Side-chain changes in a minibinder against DNA damage-inducible protein I

The starting design is a helical minibinder of 92 residues that lays its first and third helices against DNA damage-inducible protein I. Structures and outcomes alike are computed from modelled interfaces, not measured.

Target sequence: MKIELTIDRMKKLPDGALPALESELLKRLSKQFDDCQLTIKRASNDGLTVFGGDKKEVEHILQETWESADEWFY

Starting design: SEEEEIIAAIELALKVRSLAKLITKIPKSKDPEDKAEYREKAREQFIYLLELIKKAVGSKPVGRKILFLIIKFFNSNGISFDDFIRFLIDES

Backbone model:
């Protein structure tokens, strides 16, 4: 399964937020799916693309991840 | 789109987390001038968050999720939402 998360480069994120998000997302995805590849990009648009899997399941995990940011983004 | 709303919530959630961390500095500060500075910065960040939430108009689920995050992240730092509101009122 390949997952590409694109975040609009015009959004200002706190320092260290992208590496922390990438690590936590991959951790949670790997618990539910085998052989997950996650790429987070900064580009002109927000987007989520899922290859070889259910996009809605990935969206659910993404939502749970930011709902619990107090657990992984200090 | 649904994708854009989920990703926009990431930005808001991280900003709420950052605000919660700033608020923890208020009770730890011994200098009244430092406390006042942290309160003013927290007020500015909170007002900015409210503006971002208003601009996300048309998505009741997103607004409800952000409200839950404010409550959750403040509780994780030992600060109730009521205490935060009182803090904002006291710094007029």
């Amino acid at each position: 399964m390949k997952i590409e998360l694109t975040i609009d480069r015009m959004k200002k994120l706190p320092d260290g937020a992208l590496p922390a998000l990438e690590s936590e997302l991959l951790k949670r995805l790997s618990k539910q799916f085998d052989d997950c590849q996650l790429t987070i990009k900064r580009a002109s648009n927000d987007g989520l693309t899922v290859f070889g899997g259910d996009k809605k399941e990935v969206e659910h995990i993404l939502q749970e991840t930011w709902e619990s940011a107090d657990e992984w983004f200090y | 789109s649904e994708e854009e709303e989920i990703i926009a919530a990431i930005e808001l959630a991280l900003k709420v987390r950052s605000l919660a961390k700033l608020i923890t500095k208020i009770p730890k500060s011994k200098d009244p001038e430092d406390k006042a500075e942290y309160r003013e910065k927290a007020r500015e960040q909170f007002i900015y968050l409210l503006e971002l939430i208003k601009k996300a108009v048309g998505s009741k689920p997103v607004g409800r999720k952000i409200l839950f995050l404010i409550i959750k992240f403040f509780n994780s730092n030992g600060i109730s939402f009521d205490d935060f509101i009182r803090f904002l009122i006291d710094e007029s």

Residues belong to the binder unless assigned to the target. On helix 1, E3 forms a salt bridge with target K55, while A9, I10 and A13 gather around target W66. Farther along, E11 pairs with target K11, L14 meets target W72 and F73, and R17 and K21 hydrogen-bond to the backbone at the target's C-terminus. Helix 3 covers target W66 with K65 and L69, and target D70 with K72, F73 and S76. Each variant is made from the incumbent, the best design up to that point, and compared with it.

Variant E2→M/E3→F/I10→V has decreased predicted affinity. The model cannot place it reliably, so its contacts are unknown. It relieves charge repulsion near target E59, but gives up the salt bridge to target K55 and shortens a side chain touching target L62 and W66. Either sacrifice could matter.

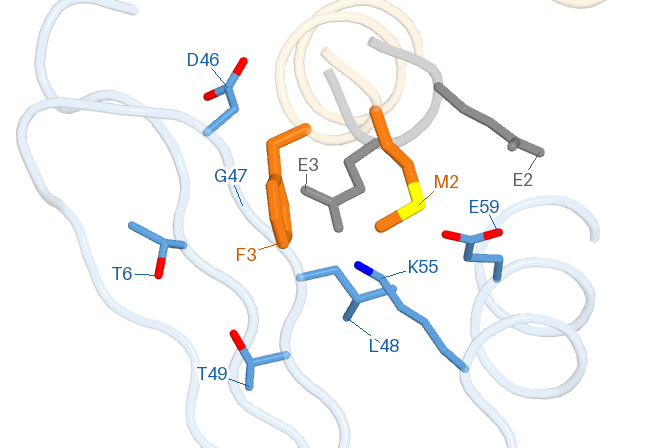
E3→F and E2→M, overlaid on the earlier design's pose near target L48, K55 and E59, with old side chains gray, new ones orange and target residues blue. Throughout, dashed lines are the polar contacts of just the one model drawn; the description keeps to bonds found in a majority of the models.

It seems from the model that E11→D/R17→E binds less strongly than the incumbent. Its position on the target is uncertain. Aspartate may be too short to reach target K11, and glutamate puts a negative charge where arginine lay against the acidic target D70.

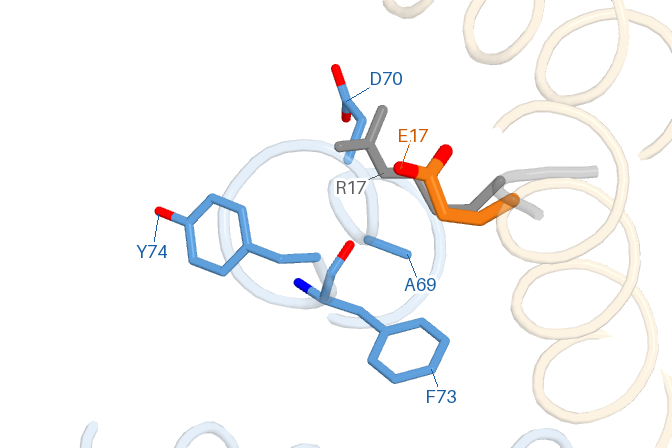
R17→E beside target D70, F73 and Y74.

Set against the incumbent, R17→Y/L69→N is predicted to be inferior. No dependable arrangement emerges. Tyrosine replaces a flexible backbone hydrogen-bond donor, and asparagine makes polar a side chain that covered target W66 and E67. Their effects cannot be separated.

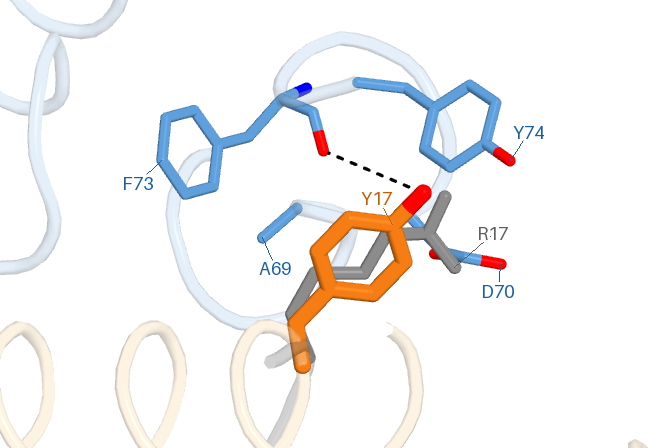
R17→Y near target A69, D70 and F73.

The change K21→R is strongly favorable for predicted binding. Arginine keeps the hydrogen bond to the backbone of target Y74 but loses lysine's close packing there. Elsewhere, L14 reaches target A17, V62 reaches target W66 and K65 reaches target E67, while I10, R17 and L69 each lose a contact. The gain may come from this resettling, since the local bond alone does not explain it. This variant becomes the incumbent.

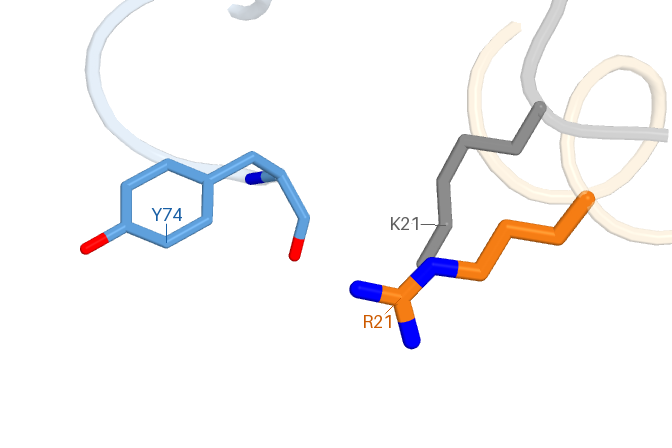
K21→R with target Y74.

With R21→M, modelled binding deteriorates sharply. Methionine rests against target Y74, but its side chain cannot donate the hydrogen bond, and the three contacts that arrived with arginine disappear. A nonpolar group here seems unable to sustain that seating, so R21 stays.

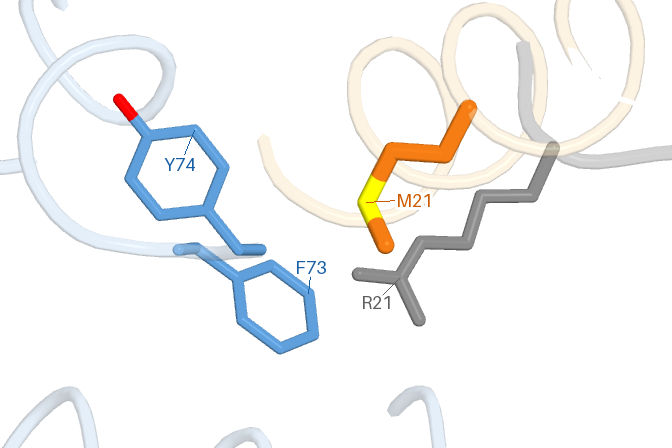
R21→M beside target F73 and Y74.

Variant I10→V has greatly decreased predicted affinity. Isoleucine touches target W66, whereas the valine variant cannot be docked with confidence. The two differ by a single methylene group, which suggests that this hydrophobic site needs the full length of isoleucine.

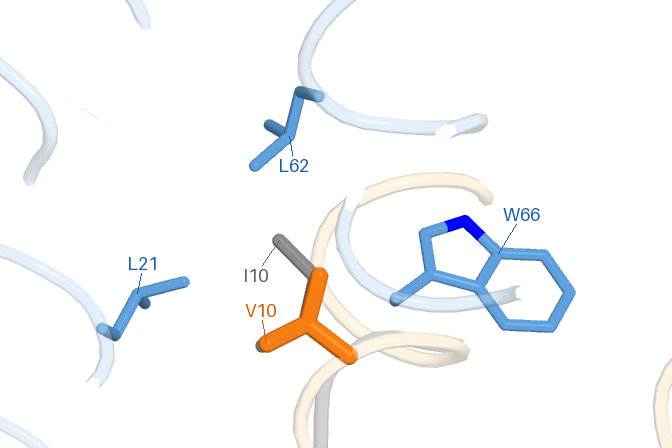
I10→V among target L21, L62 and W66.

The R17→N/I66→L/F73→L variant appears to bind far less strongly in the model. N17 hydrogen-bonds to the backbone of target A69 and F73 in place of target Y74. L66 loses isoleucine's hold on target W66, and L73 keeps only target D70, losing target A69 and F73. Thinner coverage by helix 3 plausibly outweighs the new bonds.

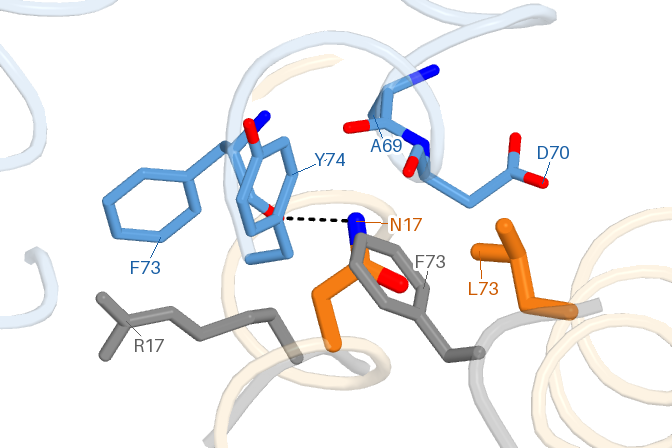
R17→N and F73→L around target A69, D70, F73 and Y74.

When I10→V/F73→M is compared with the incumbent, its predicted binding is far inferior. This time valine does touch target L62 and W66, but methionine makes none of phenylalanine's contacts. Since I10→V is costly alone, the loss cannot be assigned to methionine. Evidently a side chain can touch the same neighbors without fitting as well.

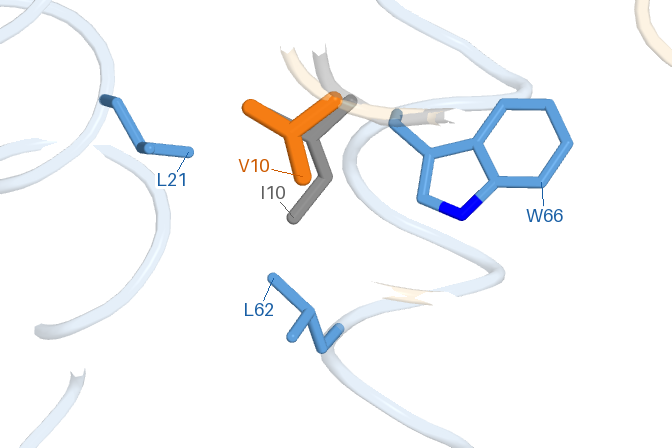
I10→V with target L21, L62 and W66.

The combination E2→D/R17→F/K65→E is computed to be highly unfavorable for binding. The complex is too uncertain to read. E2 only grazed the target, but R17 donated a backbone hydrogen bond, and K65 lay on target W66 while pairing with target E67. Turning that salt bridge into a repulsion is a likely contributor.

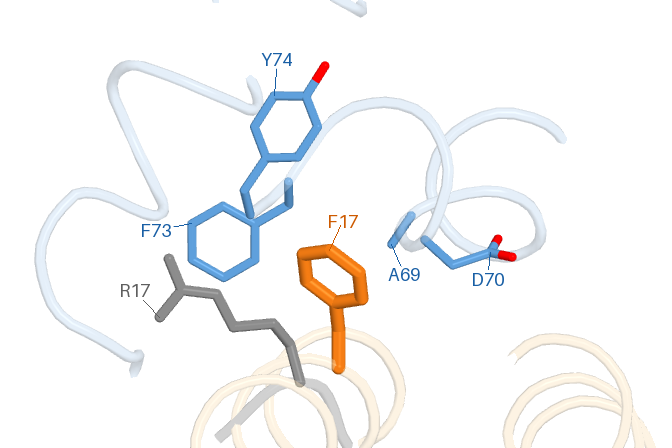
R17→F near target D70, F73 and Y74.

With E11→V/Q45→Y, predicted binding improves. Valine gives up the salt bridge to target K11 but still nestles against target K11 and L13. I10 regains target L62, and L14 shifts from target P14 to target L13. Position 45, on helix 2, makes no lasting contact before or after. Nonpolar packing may serve this loop as well as an exposed ion pair, though neither change is isolated. Both pass into the new incumbent.

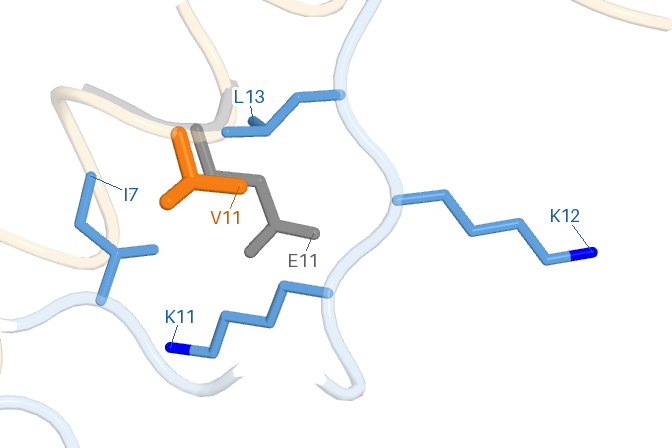
E11→V beside target K11, K12 and L13.

Variant K15→F/R17→I/K72→Y has decreased predicted affinity. F15 spreads over target K12, L13 and P14, and I17 over target A69, D70 and F73. However, all three original side chains made backbone hydrogen bonds that are now gone, and Y72 comes away from the target, ending the salt bridge to target D70. The added hydrophobic surface apparently does not repay these polar losses.

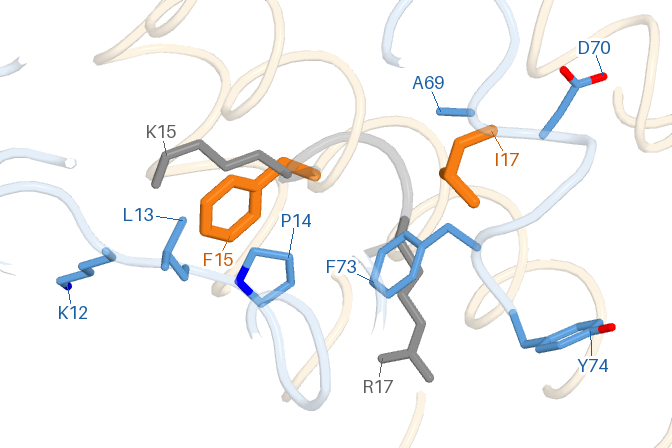
R17→I and K15→F with target K12, P14, D70 and F73.

It seems that R17→N alone binds about as strongly as the incumbent in the model. Asparagine keeps contact with target F73 but loses the hydrogen bonds to the backbone of target D15 and Y74, while I6 picks up target Q63. Those bonds therefore look dispensable in this background. Without a gain, R17 remains.

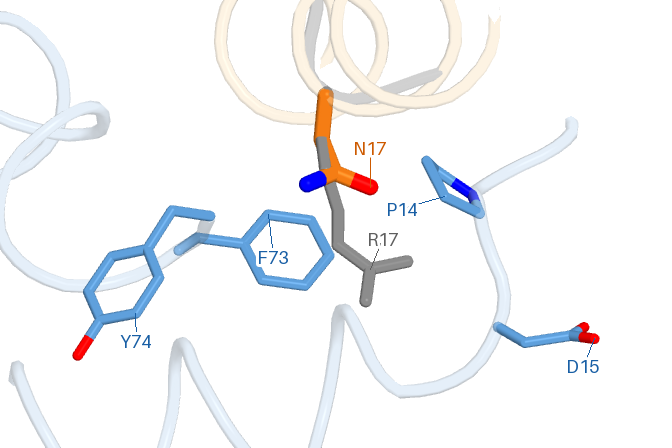
R17→N near target D15, F73 and Y74.

Set against the incumbent, E2→D/R21→D/F73→R is predicted to be superior. D2 keeps the salt bridge that E2 has by now formed with target K56. R21 has drifted out of steady contact and D21 makes none either, so arginine seems no longer needed there. R73 covers less surface than phenylalanine, but lies against target D70 and hydrogen-bonds to the backbone of target F73. A positive donor plausibly suits this acidic patch, although the credit is shared. E3 also gains target G47, and L69 moves from target A69 to target W66. All three changes are carried forward.

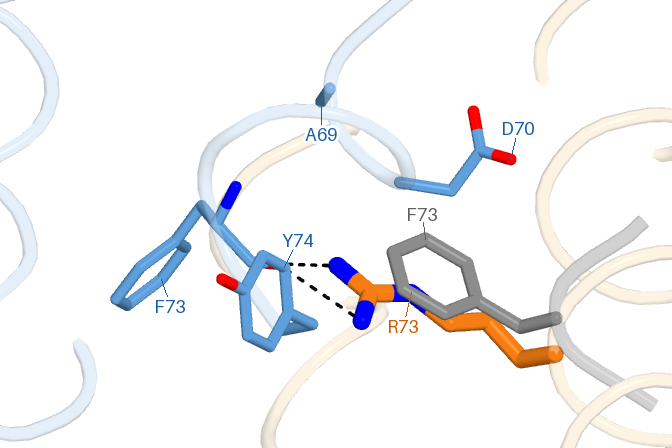
F73→R with target A69, D70, F73 and Y74.

The pair R17→N/I85→E is strongly unfavorable for predicted binding. N17 holds target F73 but loses target Y74, and position 85, on helix 4, stays off the interface. These contacts explain little. Glutamate may disturb the binder's own fold, or R17 may matter more in this incumbent.

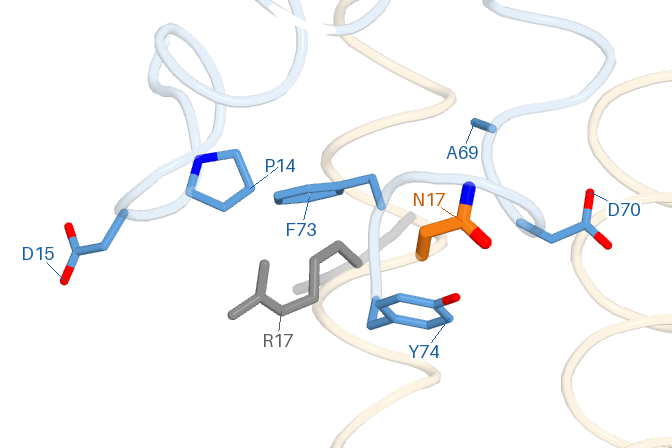
R17→N near target D70, F73 and Y74.

With A8→T/R17→N/Y48→N, modelled binding deteriorates markedly. T8 adds a hydrogen bond to target K11, and N17 adds one to the backbone of target Y74. Against this, E3 loses target G47 and L14 loses target L13. Position 48 never engages the target, so removing its ring might loosen the helical bundle, but the contacts leave the cause open.

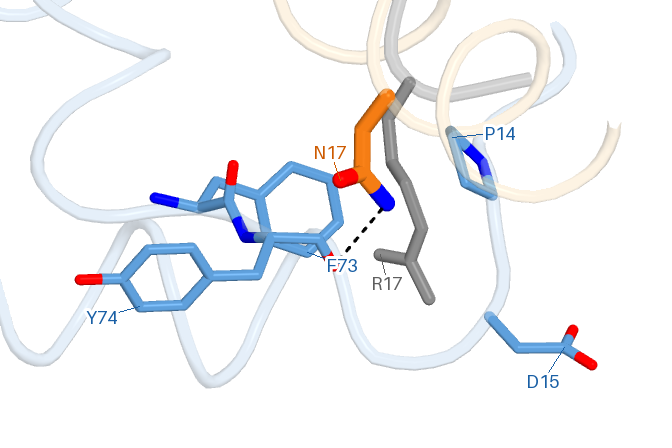
R17→N with target P14, D15, F73 and Y74.

Variant R17→N/R73→L has much lower predicted affinity. N17 touches only target F73, while L73 loses both target D70 and the backbone hydrogen bond, and L69 slips off target W66. This fits a useful role for R73, with the caution that R17→N has not been tested alone in this incumbent.

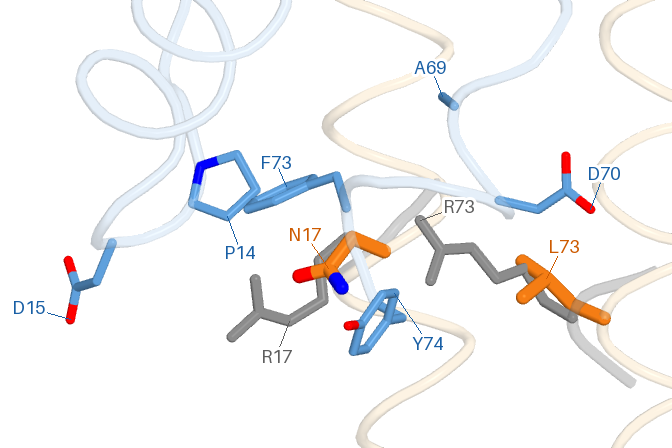
R17→N and R73→L around target D70, F73 and Y74.

The model suggests that E3→K/A9→F/L14→V binds far less strongly. It settles on no trustworthy placement. Lysine would face the like charge of target K55, phenylalanine may crowd target W66, and valine would withdraw from the pocket formed by target L13, A17, W72 and F73. Any of these could be responsible.

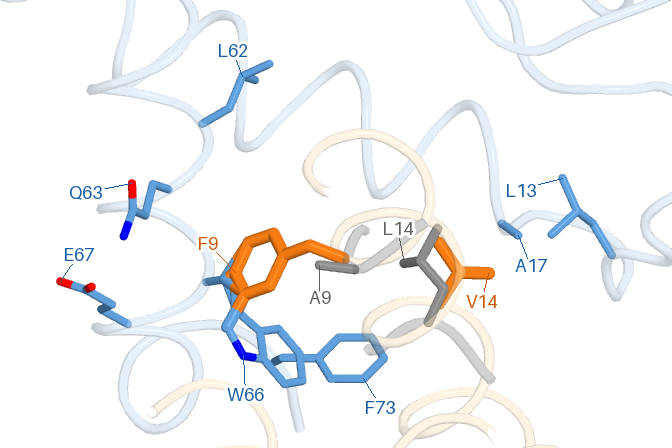
L14→V and A9→F among target L13, A17, W66 and F73.

Compared with the incumbent, E3→L/A9→V/R73→S is predicted to bind far more weakly. Its binding geometry is unresolved. Leucine cannot reproduce the salt bridge to target K55 or the hydrogen bond to the backbone of target L48. Valine adds bulk beside target W66, and serine probably lacks the reach of arginine.

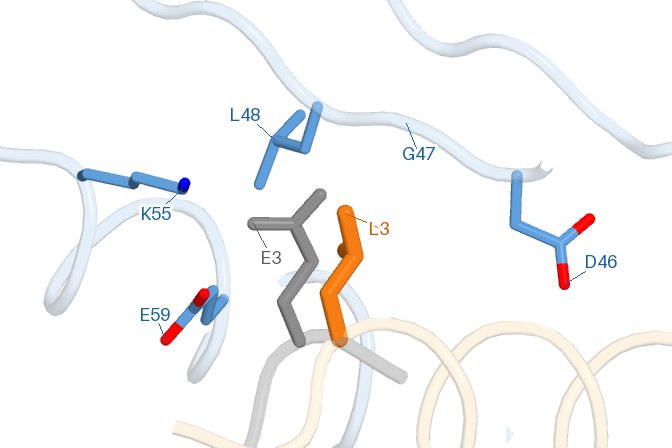
E3→L near target G47, L48 and K55.

The combination E3→D/K65→R/R73→N is highly unfavorable for predicted binding. R65 preserves lysine's contacts. D3 still pairs with target K55 but no longer reaches target G47 or L48, and D2 loses target K56. N73 only brushes target D70. The two shortened side chains are the likelier causes, suggesting that length matters even when charge is conserved, as at position 3.

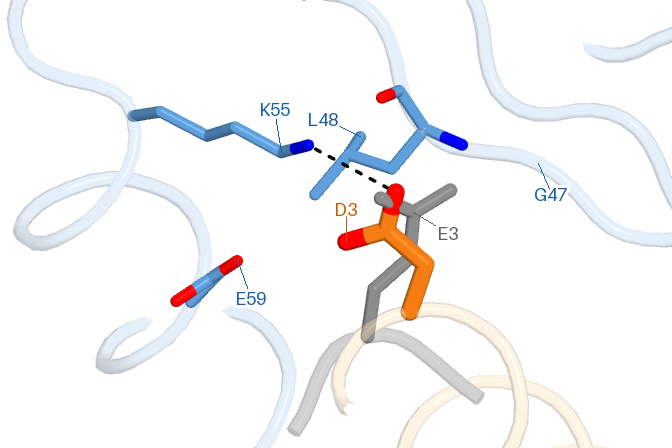
E3→D with target G47, L48, K55 and E59.

The best design overall is the incumbent established by E2→D/R21→D/F73→R. It differs from the start by E2→D/E11→V/K21→D/Q45→Y/F73→R, is predicted to bind far better, and has a confidently modelled interface.

Final design: SDEEEIIAAIVLALKVRSLADLITKIPKSKDPEDKAEYREKAREYFIYLLELIKKAVGSKPVGRKILFLIIKRFNSNGISFDDFIRFLIDES

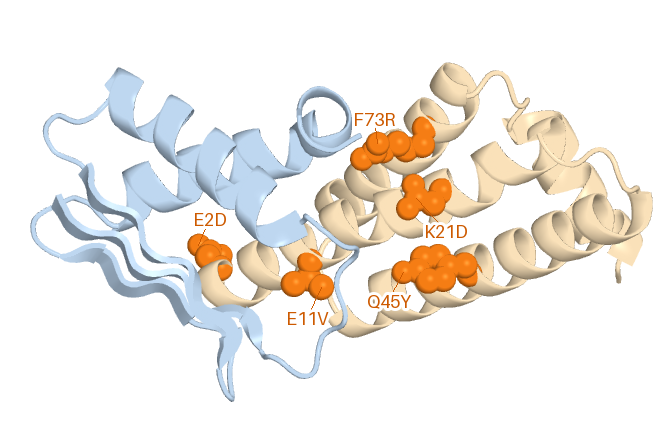
The whole final complex, with the target pale blue, the binder pale orange and side chains that differ from the start as orange spheres.

For this target, the predictions favor a close-fitting hydrophobic center around target W66, supplied by A9, I10, A13, V62, I66 and L69, with L14 filling the neighboring pocket. The case for isoleucine at position 10 is the firmest, because its change to valine is tested alone. Small size at position 9 and full length at position 14 rest on combined changes.

Around this center, the predictions favor long charged side chains: glutamate at position 3 for target K55 and the backbone of target L48, a positive residue at 65 for target E67, and K72 and R73 for target D70. Position 11 accepts valine. Arginine is the safer choice at 17, and the preference at 21 depends on the rest of the design. They disfavor shortening the central side chains, reversing paired charges and trading polar anchors for hydrophobic bulk, and they suggest caution in replacing nonpolar or aromatic residues away from the interface.